# Fitting a minibinder to ADP-ribosylation factor 6

This site on ADP-ribosylation factor 6 mixes exposed aliphatic and aromatic side chains with polar and charged ones. A binder has to cover the oily surface without leaving polar groups buried and unpaired. All the structures described here, and every change in binding, come from calculation rather than experiment.

Target sequence: MGNSLFKGFSKPFSRLFSNKEMRILMLGLDAAGKTTILYKLKLNQSVVTIPTVGFNVETVTYKNIKFNVWDVGGQDKIRPLWRHYFTGTKGLIFVVDSADSNRISEARQELHRIISDREMRDCLLLVLANKQDLPGALSPAQITDVLQLDKLKDRLWNVQPTCALTGDGLLEGLAWLSQNAKLK

Starting binder, 70 residues: EPLRIEPGNYTFEELEEIAAKVKKKYPSDDVIKLSDSLEEFKEYGIEDPETINSFFFNLMGMIILTYLSQ

Each step alters the binder and is compared with the reference, the best design so far, which is initially the starting binder. Residues belong to the binder unless marked as the target's.

## Around target I78, L81, H84 and Y85

What does P2T/F55Y/L59V do? It brings a predicted loss. In helix 3, F55 rests against target I78, L81 and Y85, and L59 against target H84 and Y85, while loop residue P2 has no steady partner. An added hydroxyl and a shorter, branched side chain could disturb this packing, but the variant cannot be placed reliably on the target.

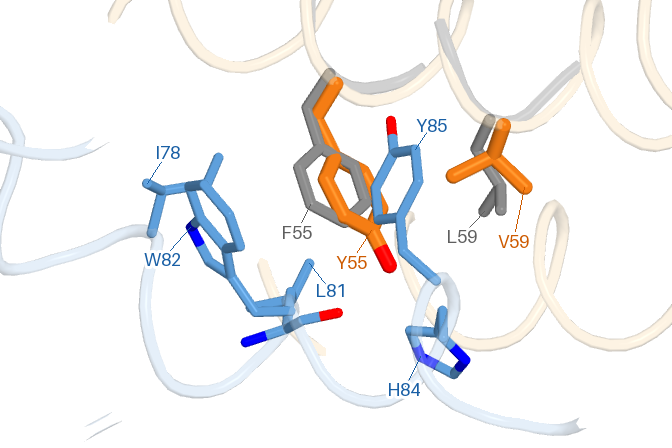
F55Y and L59V beside target I78, L81, H84 and Y85, with old side chains gray, new ones orange and target residues blue. Here and below, any dashes link polar atoms that lie close in one sampled model; only those that persist from model to model count as bonds in the text.

How does K33A/I46V/M60W fare? The result is a predicted loss, with no dependable bound structure. K33 in helix 2 lies along target H84 and hydrogen-bonds to its backbone, which an alanine side chain cannot do. Valine shortens the loop residue that meets target K77 and I78. Either could matter, as could the extra bulk at position 60, which has no steady contact in the reference.

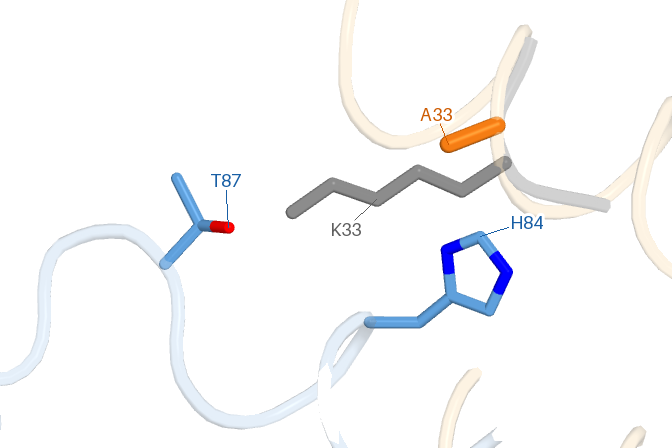
K33A beside target H84 and T87.

What follows from E16D/S54D? A predicted loss follows, and the binding mode becomes uncertain. Neither E16 in helix 1 nor S54 in helix 3 consistently touches the target, so contacts do not explain it. Aspartate's poor fit in helices is one possible cause.

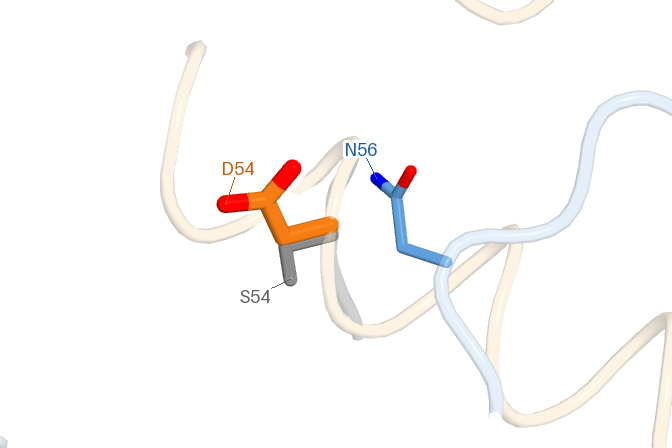
S54D beside target N56.

And K33R/I46R/I64L? This step gives a predicted loss without a clear docking position. Arginine keeps the charge at 33, but at 46 it replaces a hydrophobic neighbor of target K77 and I78 and may repel the lysine. I64 in helix 3 has no regular contact to lose.

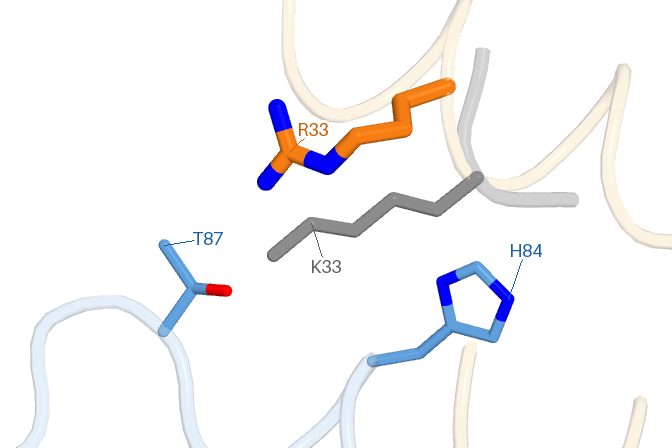
K33R beside target H84 and T87.

## Along binder helices 2 and 3

What is the effect of P7Q/F57Y/L68W? It is a predicted loss. P7 in a loop and F57 and L68 in helix 3 all lack steady target contacts. With the variant's placement also unresolved, the interface offers no explanation.

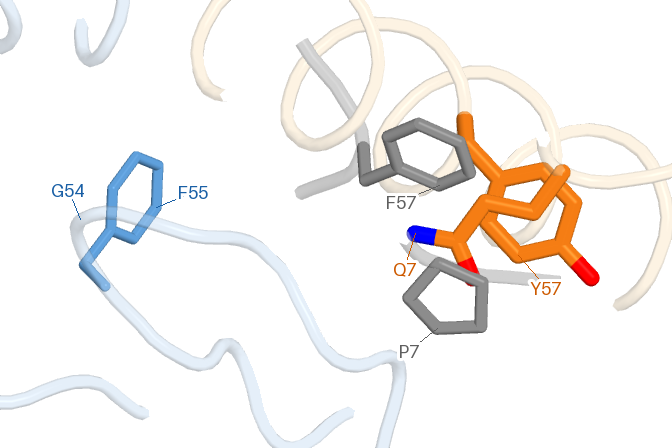
F57Y and P7Q with target G54 and F55.

How does the binder respond to E40H/F41W/L65E? It shows a predicted loss and no well-defined complex. In helix 2, E40 hydrogen-bonds to target H84 and F41 covers target I78 and L81, while L65 in helix 3 touches target T59. Histidine may alter the hydrogen bond, tryptophan may crowd the patch, and glutamate puts charge into a packing contact.

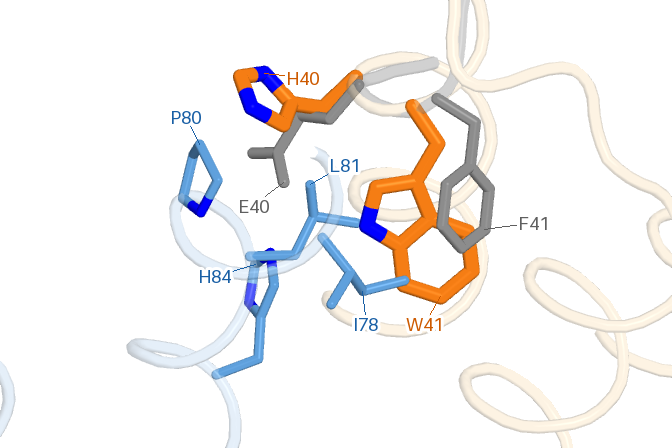
E40H and F41W beside target I78, P80, L81 and H84.

Where does P7H/F55L/N58W lead? It leads to a predicted loss, with the new contacts undetermined. Leucine removes the ring that spans target I78, L81 and Y85. N58 in helix 3 only grazes target V57 and Y85, yet there may be too little room for tryptophan. The loop substitution could also contribute.

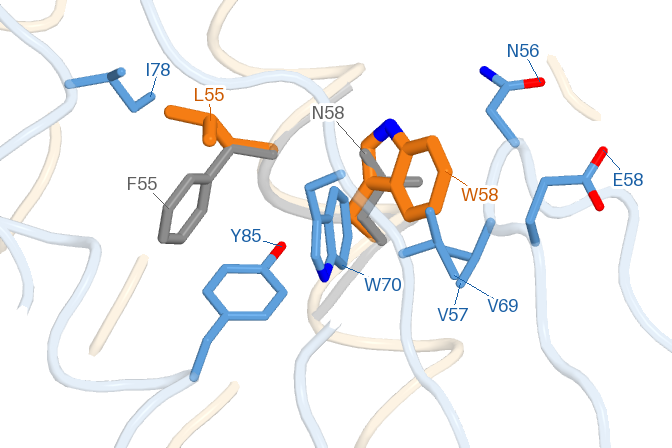
N58W and F55L with target V57, W70, I78 and Y85.

What about F55Y/I64A/L65F? A loss is predicted, and the binder's orientation is unclear. Tyrosine again adds a hydroxyl in largely nonpolar surroundings, where burial may be costly. Helix 3 also loses bulk at 64 and gains it at 65, so F55Y cannot be singled out.

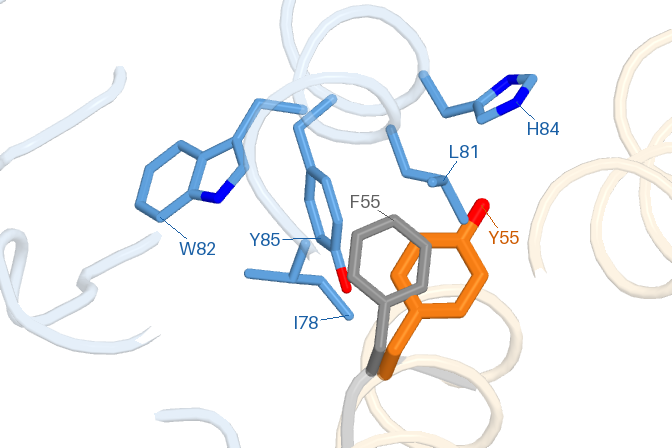
F55Y among target I78, L81, W82, H84 and Y85.

How does N58S/M60I/M62Q compare? These helix 3 substitutions produce a predicted loss. Of the original residues, only M62 has a firm contact, against target Y85. Glutamine is similar in length, but its polar amide may suit that ring less well. No trustworthy structure is available to check this.

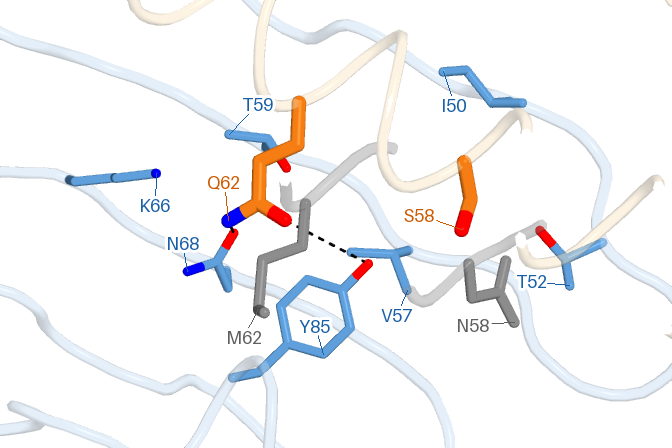
M62Q and N58S with target V57, T59, N68 and Y85.

What comes of E40F/I64Y? The pair yields a predicted loss and an unsettled binding mode. Phenylalanine might still cover target L81, but it cannot reproduce the hydrogen bond from E40 to target H84. The effect of the larger ring at 64 cannot be separated from this.

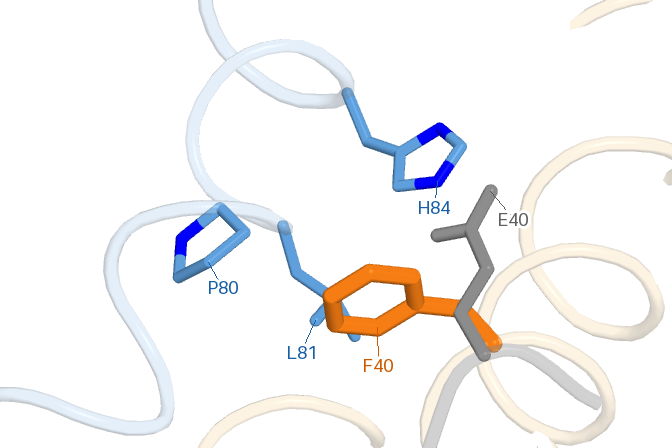
E40F beside target P80, L81 and H84.

## The rim and the target's strands

What happens with L3F/D36H/N58H? There is a predicted loss, with no reliable fit to the target. Loop residue L3 has no lasting contact, D36 in helix 2 brushes target H84, and N58 is similarly marginal. Such light contacts leave the cause open.

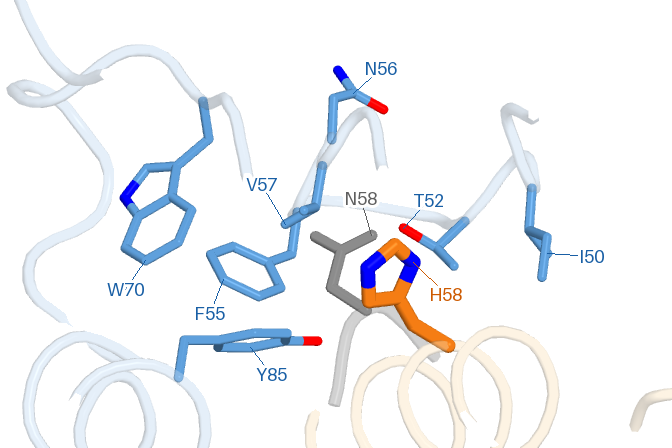
N58H with target F55, V57, W70 and Y85.

How does K25H/K33I/T66I turn out? It comes out as a predicted loss, and its placement is doubtful. Isoleucine lacks the amine that links K33 to the backbone of target H84, a plausible cost. It also makes position 66 in helix 3 nonpolar, close to charged target E21 and R23. K25 in helix 1 has no steady partner.

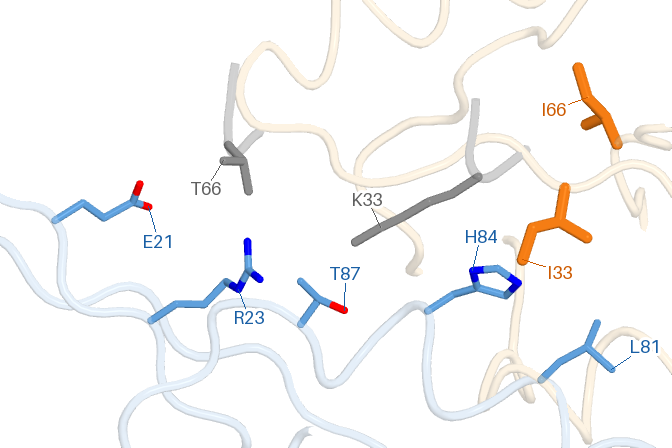
K33I and T66I with target E21, R23, H84 and T87.

What does R4E/T66D change? It gives a large predicted gain and becomes the reference. Where T66 only skims target E21 and R23, D66 forms a salt bridge with target R23. Loop position 4 has no steady contact before or after.

The binder also shifts. K33 gains a hydrogen bond to target T87, E40 a salt bridge with target R83, and F55 packing against target V72, while S69 loses its hydrogen bond to target K66. The charge pair at 66 is the likeliest explanation, though R4E also makes the binder more negative and neither substitution is tested alone.

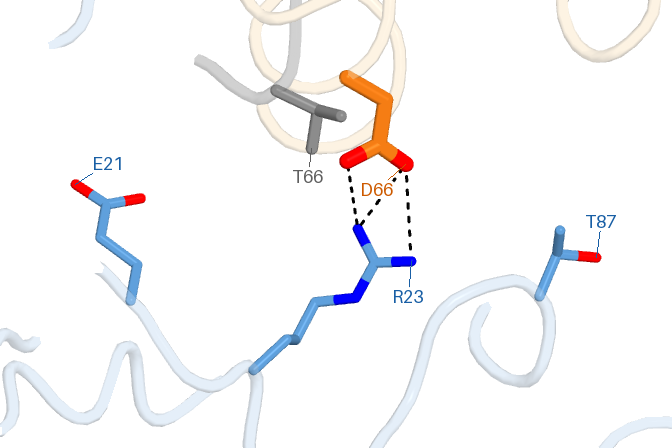
T66D beside target E21, R23 and T87.

What does F57I/D66I do to this reference? It causes a large predicted loss, leaving no convincing bound arrangement. F57 now lies against target F55, and isoleucine gives up that aromatic pairing. D66I removes the charge that pairs with target R23. Both removals plausibly contribute.

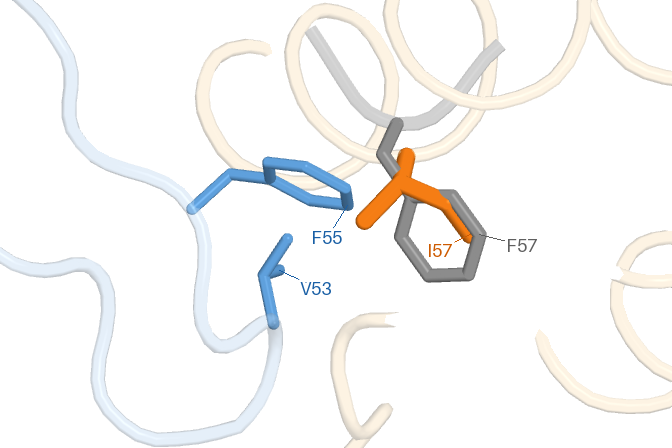
F57I beside target V53 and F55.

And D30H/M62K? The predicted loss is large, and the complex is poorly defined. In the reference, M62 nestles against target R23, W70 and Y85, so lysine would probably bury a positive charge beside an arginine. D30 in helix 2 only just reaches target T87, but its substitution may count too.

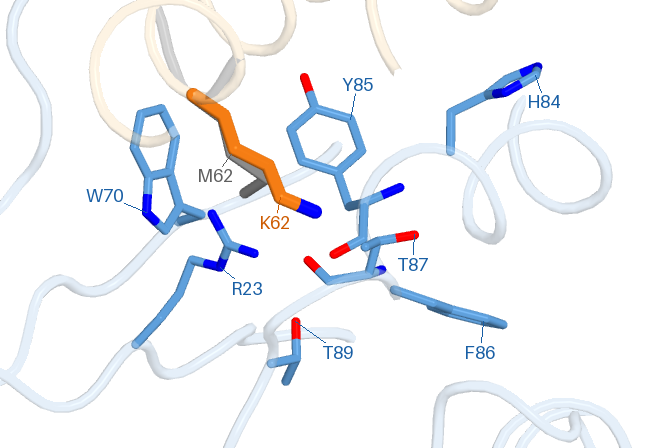
M62K among target R23, W70, Y85 and T87.

How does F41M/M60A/L65H fare? It delivers a predicted gain, and all three substitutions join the reference. Flexible M41 keeps the packing on target I78 and L81. M60 only grazes target V53, whereas A60 sits against target F55, which I64 now reaches as well. At 65, leucine's contact with target W70 gives way to a histidine that hydrogen-bonds to target E21 and touches target V57. The small alanine may let helix 3 settle closer while histidine adds a polar anchor, but their shares are unknown.

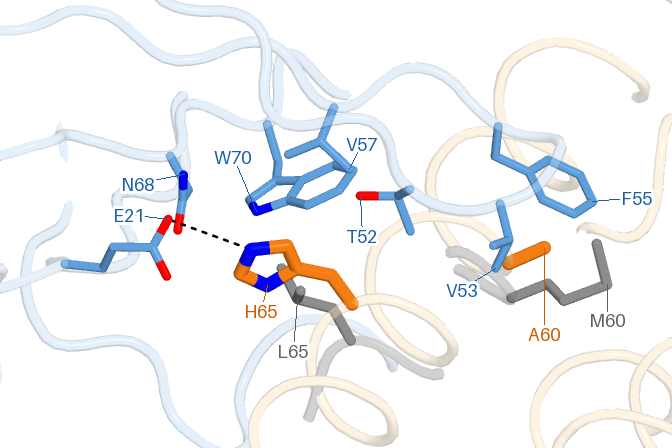
L65H and M60A with target E21, V53, F55, V57 and W70.

## Binder helix 2 and the following loop

What results from S37T/G45E? A large predicted loss results, so the reference stands. S37 in helix 2 lightly touches target L81 and H84, and T37 adds a hydrogen bond to that histidine. In the loop, E45 keeps glycine's backbone hydrogen bond to target K77. However, K33 loses its bond to target T87, and M41 no longer meets target I78. The local addition may come at the expense of the wider fit.

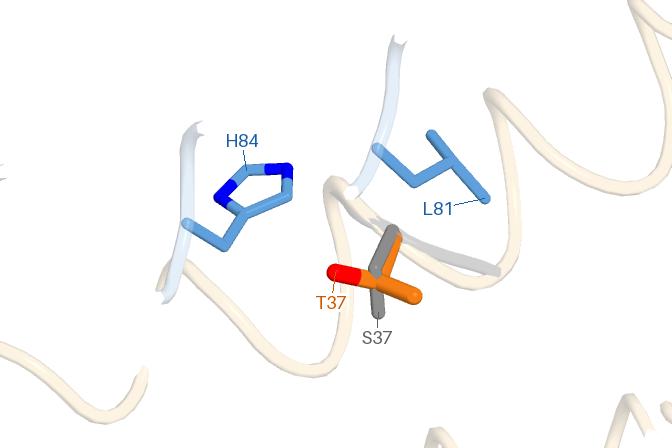
S37T beside target L81 and H84.

## The whole interface

The best design carries R4E/F41M/M60A/L65H/T66D. It shows a large predicted gain over the start, and its interface is modelled with confidence.

Final sequence: EPLEIEPGNYTFEELEEIAAKVKKKYPSDDVIKLSDSLEEMKEYGIEDPETINSFFFNLAGMIIHDYLSQ

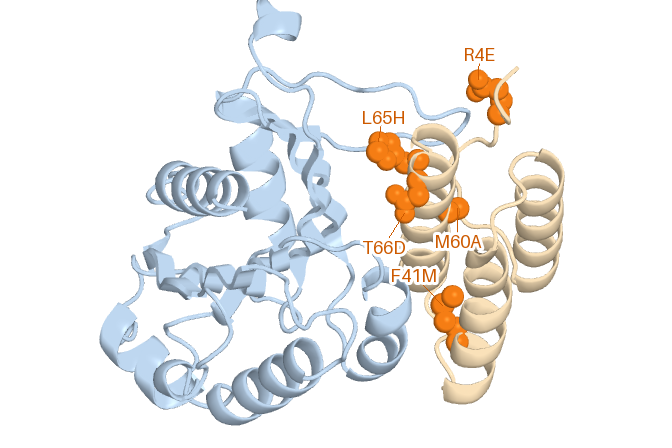
The final complex, with the target pale blue, the binder pale orange and side chains that differ from the start as orange spheres.

The predictions favor hydrophobic cover for target I78, L81 and Y85, supplied by binder M41, Y44, I46, F55, L59 and M62. They also favor a second patch around target F55, made of I5, aromatic F57, small A60 and aliphatic I64.

Around these patches, the favored polar residues have specific partners: lysine at 33 for target H84 and T87, glutamate at 40 for target R83 and H84, histidine at 65 for target E21, and aspartate at 66 for target R23.

Combinations that put positive charge at 46 or 62, replace binder K33, E40 or F55, or make 66 hydrophobic are predicted to bind less well, as is S37T/G45E. Because every step combines substitutions, these preferences for individual positions remain inferences.